# An antibody Fv against an archaeal CBS domain protein

The target was a CBS domain-containing protein from a Candidatus Bathyarchaeota archaeon. Its site combined short strands, the acidic turn between them, neighboring loops and a little helix.

Target sequence: MEIRKIMVKKVKTVPMDTSVQKAVKIMNKNRINCLVVTYDERIAGIITERDLLERVLEKGKDPKETAVSEIMTRQVLVGKPTMELVEASKFMFEKKVKKLPIMEKNRLVGIVTLTDIARATCVDEETMKLIKQLSNMHTV

Starting Fv: VH: EVQLVESGGGLVQPGGSLRLSCAASGFTISDYAIHWVRQAPGKGLEWVASINTGYGKIYYADSVKGRFTISADTSKNTAYLQMNSLRAEDTAVYYCAREDPDLFPYPWDYWGQGTLVTVSS VL: DIQMTQSPSSLSASVGDRVTITCRASQSIYNYLAWYQQKPGKAPKLLIYSASSLQSGVPSRFSGSRSGTDFTLTISSLQPEDFATYYCQQLYSADSITFGQGTKVEIK

The two are predicted to dock like this:
Amino acid sequence: MEIRKIMVKKVKTVPMDTSVQKAVKIMNKNRINCLVVTYDERIAGIITERDLLERVLEKGKDPKETAVSEIMTRQVLVGKPTMELVEASKFMFEKKVKKLPIMEKNRLVGIVTLTDIARATCVDEETMKLIKQLSNMHTV
Amino acid sequence: EVQLVESGGGLVQPGGSLRLSCAASGFTISDYAIHWVRQAPGKGLEWVASINTGYGKIYYADSVKGRFTISADTSKNTAYLQMNSLRAEDTAVYYCAREDPDLFPYPWDYWGQGTLVTVSS
Amino acid sequence: DIQMTQSPSSLSASVGDRVTITCRASQSIYNYLAWYQQKPGKAPKLLIYSASSLQSGVPSRFSGSRSGTDFTLTISSLQPEDFATYYCQQLYSADSITFGQGTKVEIK
């Protein structure tokens, strides 16, 4: 099964000098929980709602005066939509990345998480419930 | 093994032209940005031009805009720097470098050995 | 263009000394800075990327740090092979890449 079948296709990018305030507006307008940050139209990193809580609000930073590049998770590794689920999970484990932007011909076409892969490979409700709980525990 | 090999340097009169080549091996040139940097004798590094064919990006330093043209031939896995209207201040060793696509902010991990361009009468 | 000012332009040191080289950007470049080492007749070699991240294969005696627009390369215990010229490079502006003027480290 290819990553294309399970990836989240509703993805947005912002330039690295975008303010946190503008980034939050984009996330809210599009009802998305992460943004891909770009450097010269190339992948530079990822910001999430958790990053906003931990690196902006908890640290007392001004969202109008803070660029997303200052608080993003710096990660430039990408996958292809033709990657198999096992291949993608192995790559993400080896590289210690939680989210993988998916690129096709230099266009961002999706994003995938280890939880997304686990959900797609597991048909057992008890196991899926446990995987979801484990995925949430490391953040709290 | 990743390698970059520059060639095409030499002695040229002011107003003349040269074409430098940067032959790549161990990687596909269209997957990377390639940069030209020059170093005048006894001087520091000066960025000259960049090409990223995958993203359709070409940039030039102001000192060479309109005189130099960067290009790539993916079938030969080679980048080029066409230098026209050469001046004495263009005398330098010319290096090509590639970026590391797996590291932010894409630092330059491999450099060629350089080729000397001398512009004098 | 973003100006990168290195200090000092040269220094003399003995094997075992702690060496500090600074580079100041004319505007904020965040951590979009690399350090290179160049020996005579050779191409530059990448040491540090992202201001403080050590390139694979570079000895741990090299380190980088940032304070605002000031960047520092430190060699904790200078070795004979470290006598070279060092350059900082800003990568914030992909369309106008600039280097510092270099710092030559010489044997005392």

All structures and outcomes here were computed by a structure predictor, and none was verified experimentally. Binder residues carry H: or L: for the heavy or light chain, target residues have no prefix, and numbering is sequential along each chain.

At the start, CDR-H2 faced Asp40, Glu41 and Asn106, CDR-H3 covered Tyr39, Arg42 and Val76, and the light chain reached Met16, Tyr39 and Glu70. Each candidate was built on, and compared with, the best design so far, the template.

## CDR-H3 and its neighbors

Engineered into the template, H:aspartate 102 to valine and H:leucine 103 to glutamine preserved predicted binding. H:Asp102 had rested against Leu77, whereas the valine found no lasting partner, and H:103 merely went from grazing Val76 to grazing Arg74. Neither original side chain seemed essential, and the template stayed unchanged.

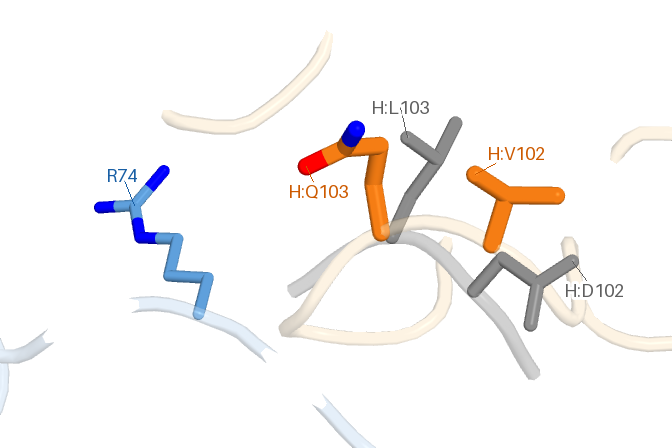
H:aspartate 102 to valine and H:leucine 103 to glutamine near Arg74, with the old binder laid onto the new pose, old side chains gray, new ones orange and the target blue. Only one of the repeated predictions is pictured each time, with dashes for its possible hydrogen bonds; the text counts only contacts that most of the models share.

Introduced together, H:tyrosine 59 to leucine and H:glutamate 99 to tyrosine severely compromised predicted affinity. H:Tyr59 had hydrogen-bonded to Asp40, and H:Glu99 had formed a salt bridge with Arg42. The candidate could not be placed reliably. Losing either the hydroxyl or the negative charge could have been responsible.

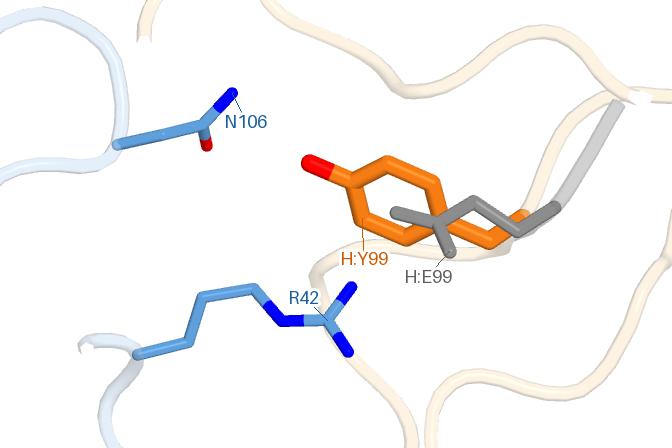
H:glutamate 99 to tyrosine, with Arg42 and Asn106.

With H:tyrosine 106 to phenylalanine, modelled engagement remained steady. The hydrogen bond to the Ile43 backbone went with the hydroxyl, but the ring still lay against Tyr39 and Arg42 and now met Val76. Elsewhere, L:Arg66 gained a salt bridge with Glu70. The ring apparently mattered more than its hydroxyl, though this candidate was not adopted.

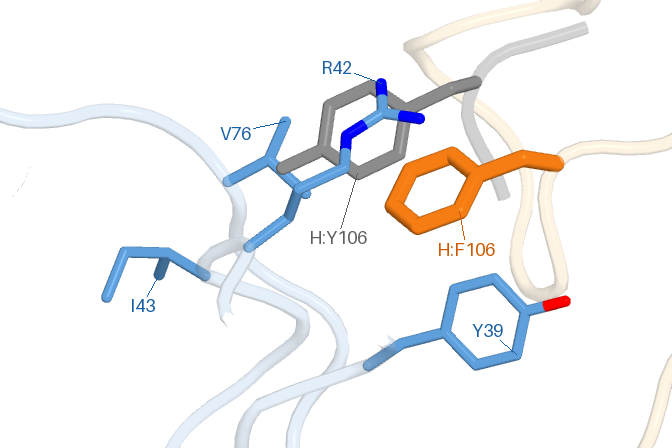
H:tyrosine 106 to phenylalanine among Tyr39, Arg42, Ile43 and Val76.

## The flanks around Asn106 and Met16

With H:tyrosine 55 to glutamate and L:tyrosine 30 to aspartate, predicted binding weakened sharply. H:Tyr55 had leaned on Glu41, Arg42 and Asn106, and L:Tyr30 on Glu70. No trustworthy complex emerged. Each replacement put a carboxylate where a ring had touched an acidic residue, so lost packing and charge repulsion were both plausible causes.

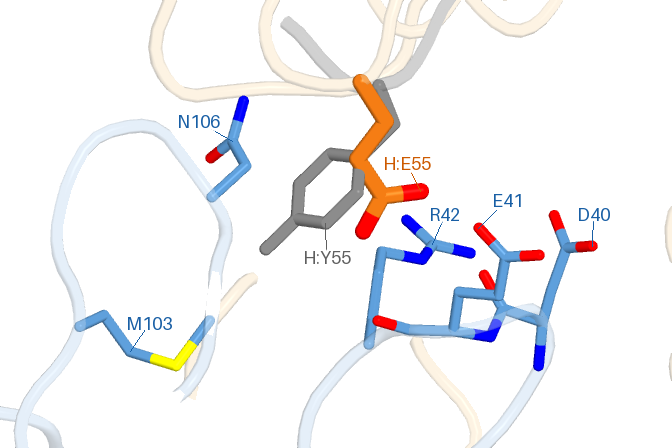
H:tyrosine 55 to glutamate, with Asp40, Glu41, Arg42 and Asn106.

Judged against the template, a candidate combining H:proline 105 to glycine, L:tyrosine 32 to glycine and L:leucine 91 to lysine had a far looser predicted hold. The proline had brushed Tyr39, L:Tyr32 had covered Met16, and the L:Leu91 backbone had hydrogen-bonded to Tyr39. The new arrangement was too uncertain to read. The glycines might have removed packing and made their loops floppier, but no single replacement could be blamed.

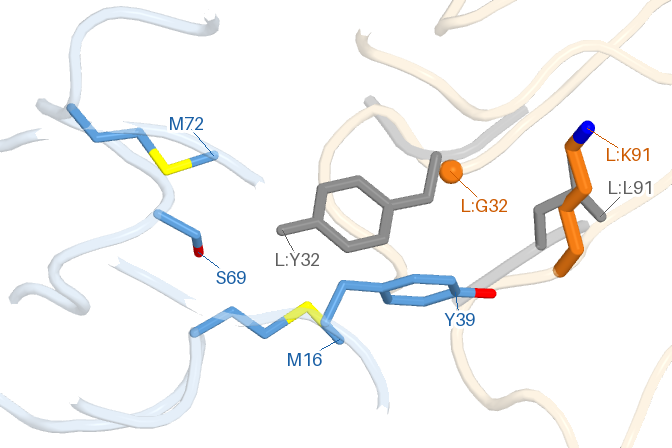
L:tyrosine 32 to glycine and L:leucine 91 to lysine, laid onto the earlier design's pose beside Met16, Tyr39, Ser69 and Met72.

For predicted binding, L:asparagine 31 to aspartate with L:tyrosine 92 to lysine was beneficial. L:Asn31 had scarcely reached Arg74, whereas the similarly sized but charged aspartate formed a salt bridge with it. L:Tyr92 had sat against Met16, while the lysine only skimmed Met16 and Tyr39. The salt bridge was the more obvious explanation, although neither replacement was tested alone. Both entered the template.

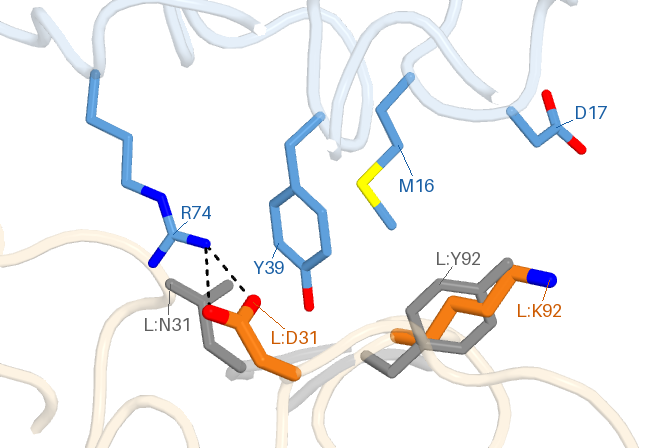
L:asparagine 31 to aspartate and L:tyrosine 92 to lysine, with Met16, Asp17, Tyr39 and Arg74.

## CDR-H2 at the acidic turn

Built into this new template, H:lysine 57 to tyrosine greatly loosened predicted binding. The lysine had made a salt bridge with Glu41, and the tyrosine candidate had no dependable placement. A neutral ring could not offset the adjacent carboxylates of Asp40 and Glu41, which suggested that this turn needed a positive partner.

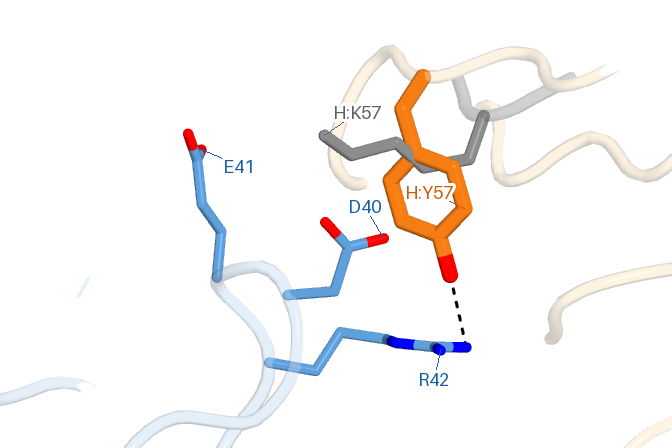
H:lysine 57 to tyrosine beside Asp40, Glu41 and Arg42.

Introduced alone, H:tyrosine 59 to phenylalanine left computed affinity badly compromised. The tyrosine had both touched Asp40 and hydrogen-bonded to it, and removing just the hydroxyl left the binding mode unresolved. That pointed to the hydrogen bond as important, consistent with the earlier candidate carrying leucine here.

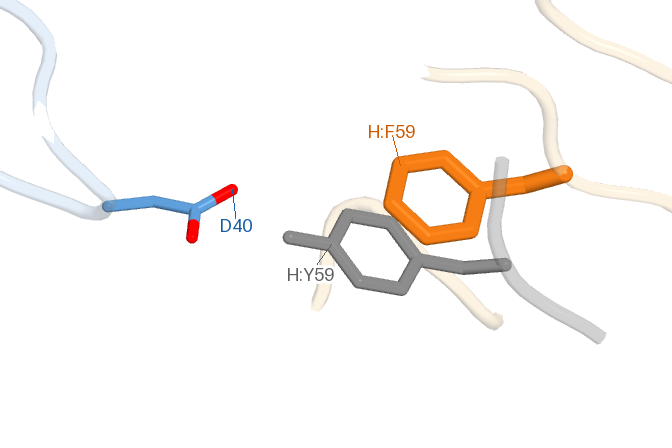
H:tyrosine 59 to phenylalanine beside Asp40.

## The light-chain face and the rim

With L:leucine 91 to lysine on its own, engagement was expected to remain steady. The hydrogen bond to Tyr39 came from the binder's backbone and survived the exchange, while H:Tyr55 picked up contact with Glu41. This shifted suspicion for the earlier triple replacement toward the glycines, although the template had since changed. The leucine stayed.

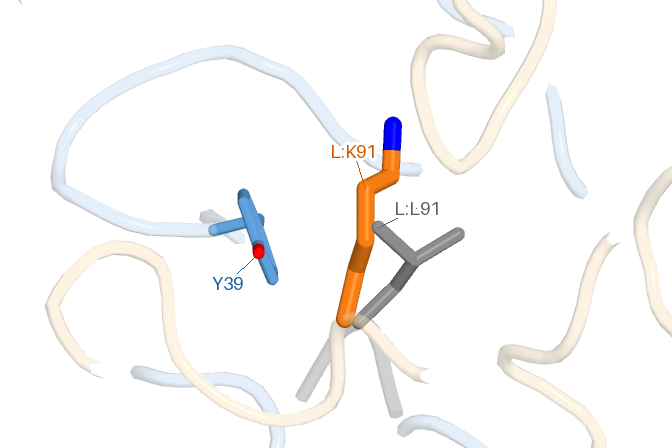
L:leucine 91 to lysine beside Tyr39.

With L:tyrosine 32 to leucine, predicted binding improved. The tyrosine had contacted Met16 and hydrogen-bonded to Ser69, whereas leucine kept only Met16, so the contacts did not explain the gain. Perhaps a compact aliphatic group suited the methionine better, while still offering the nonpolar surface that glycine had lacked. The leucine was carried forward.

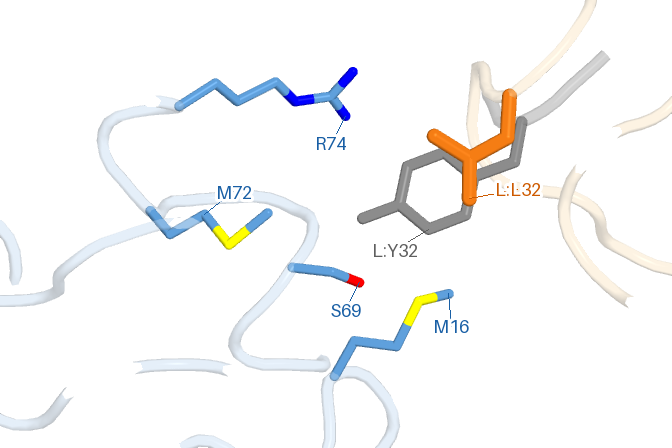
L:tyrosine 32 to leucine, with Met16, Ser69, Met72 and Arg74.

Against that template, the L:serine 53 to threonine candidate's modelled hold was neither firmer nor looser. Neither residue made sustained contact with the target, so the added methyl group probably had little to act on. The L:Ala94 backbone gained a hydrogen bond to Tyr39, but the template was retained.

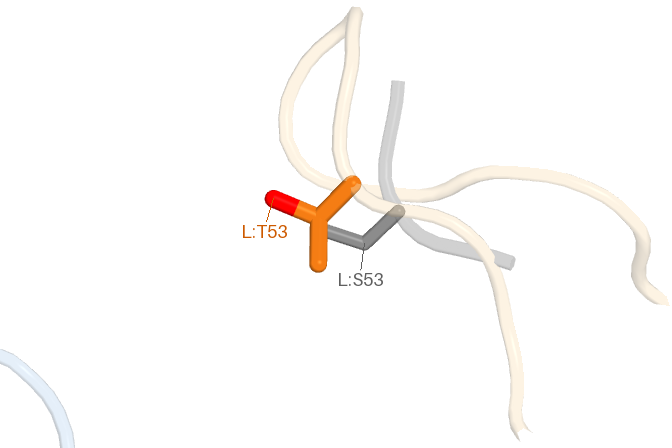
L:serine 53 to threonine, with no target residue near enough to draw.

For computed binding, H:tyrosine 55 to phenylalanine with L:aspartate 95 to tyrosine was inconsequential. Phenylalanine lay against Arg42 and Asn106 as tyrosine had, and L:95 had no regular partner in either form. The hydroxyl at H:55 thus looked dispensable, unlike that at H:59. Neither replacement was kept.

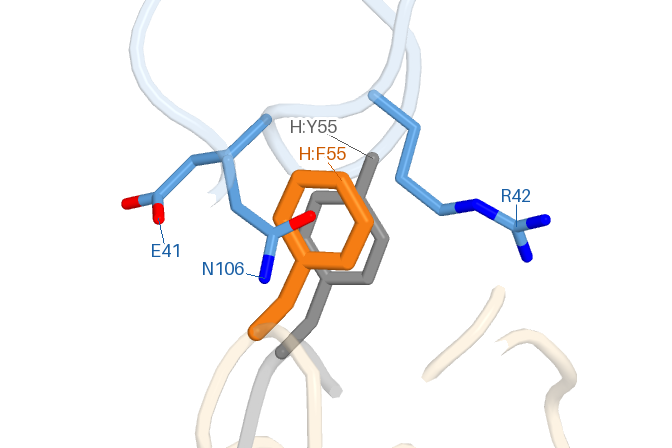
H:tyrosine 55 to phenylalanine, with Glu41, Arg42 and Asn106.

Engineered into the template, L:alanine 94 to tyrosine preserved predicted binding. Both residues touched Tyr39 and Asp40, and H:Lys57 gained contact with Asp40. The much larger side chain was accommodated but reached no new partner, and the alanine remained.

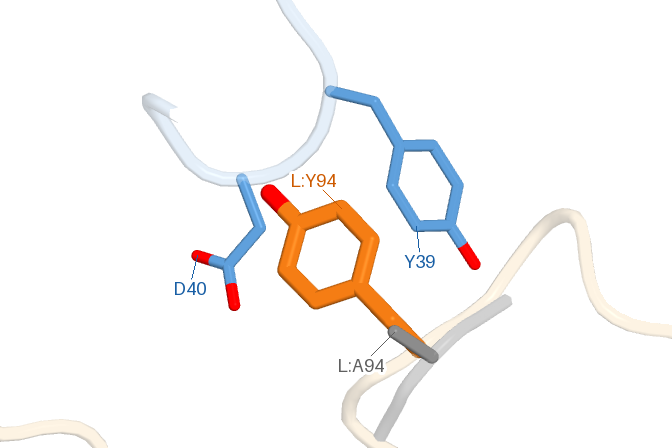
L:alanine 94 to tyrosine beside Tyr39 and Asp40.

Introduced into the binder, L:tyrosine 30 to glutamate compromised predicted affinity. The tyrosine had spread across Met16, Ala67 and Glu70 and hydrogen-bonded to Asp17, while glutamate made only a hydrogen bond to Ser69. Hydrogen bonds from H:Gly54 to Asn106 and L:Ser50 to Arg74 also disappeared, although H:Tyr55 gained contacts with Glu41, Arg107 and the Asn106 backbone. As the earlier aspartate candidate had hinted, a carboxylate seemed a poor substitute for a ring on this acidic patch. The tyrosine stayed.

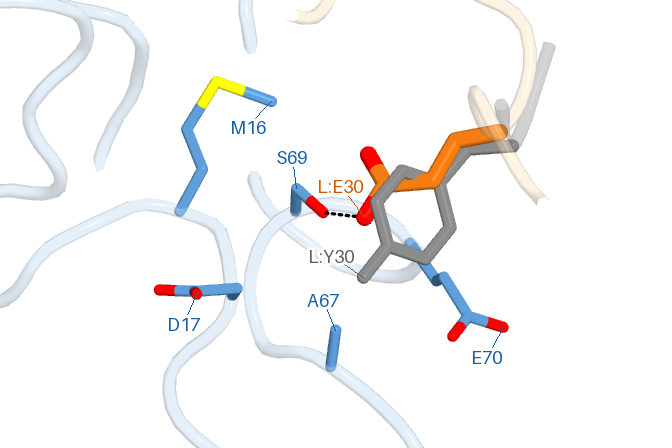
L:tyrosine 30 to glutamate, with Met16, Asp17, Ala67, Ser69 and Glu70.

## Across the heavy-chain loops

With H:aspartate 31 to asparagine, H:glycine 54 to lysine and H:tyrosine 106 to phenylalanine, engagement was predicted to intensify. H:31 had no persistent contact before or after, and H:Lys54 kept the backbone hydrogen bond to Asn106. H:Phe106 still met Tyr39, Arg42 and Val76 but gave up the bond to Ile43. No new contact accounted for the gain. Since phenylalanine alone had been neutral in an earlier template, a more positive heavy chain facing the acidic turn was one possible reason. All three replacements were kept.

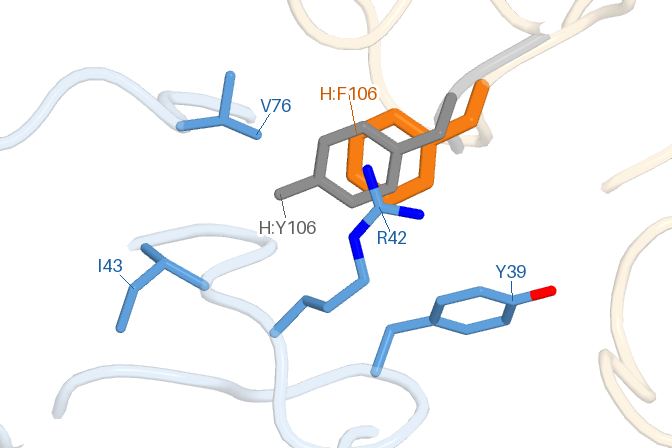
H:tyrosine 106 to phenylalanine, with Tyr39, Arg42, Ile43 and Val76.

## The whole interface

That candidate was the best overall, with a confidently modelled interface and predicted binding far better than at the start. It carried H:Asn31, H:Lys54, H:Phe106, L:Asp31, L:Leu32 and L:Lys92.

Final Fv: VH: EVQLVESGGGLVQPGGSLRLSCAASGFTISNYAIHWVRQAPGKGLEWVASINTKYGKIYYADSVKGRFTISADTSKNTAYLQMNSLRAEDTAVYYCAREDPDLFPFPWDYWGQGTLVTVSS VL: DIQMTQSPSSLSASVGDRVTITCRASQSIYDLLAWYQQKPGKAPKLLIYSASSLQSGVPSRFSGSRSGTDFTLTISSLQPEDFATYYCQQLKSADSITFGQGTKVEIK

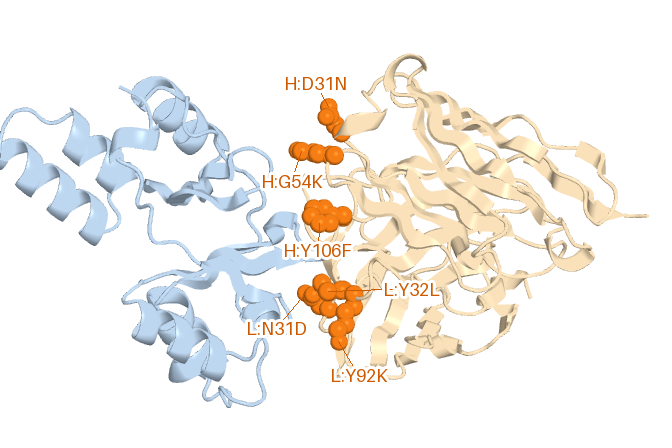
The final complex, with the target pale blue, the binder pale orange and side chains differing from the start as orange spheres.

The predictions most clearly favored a positive side chain at H:57 and a tyrosine hydroxyl at H:59, facing Asp40 and Glu41. In the center, aromatic rings at H:55 and H:106 met Arg42 without needing hydroxyls. H:Glu99 paired with the same arginine but was never varied alone, and H:Phe104, against Tyr39, Ala44, Met72 and Arg74, was never varied at all.

On the light chain, they favored tyrosine at L:30, leucine at L:32 against Met16, and aspartate at L:31 opposite Arg74, tested only together with L:Lys92. Positions H:102, H:103, L:53, L:91, L:94 and L:95 each tolerated a replacement without benefit. The changes to avoid were removing the charge at H:57 or the hydroxyl at H:59, and placing an acid at L:30. Combined replacements also cast doubt on an acid at H:55 and on glycines at H:105 and L:32.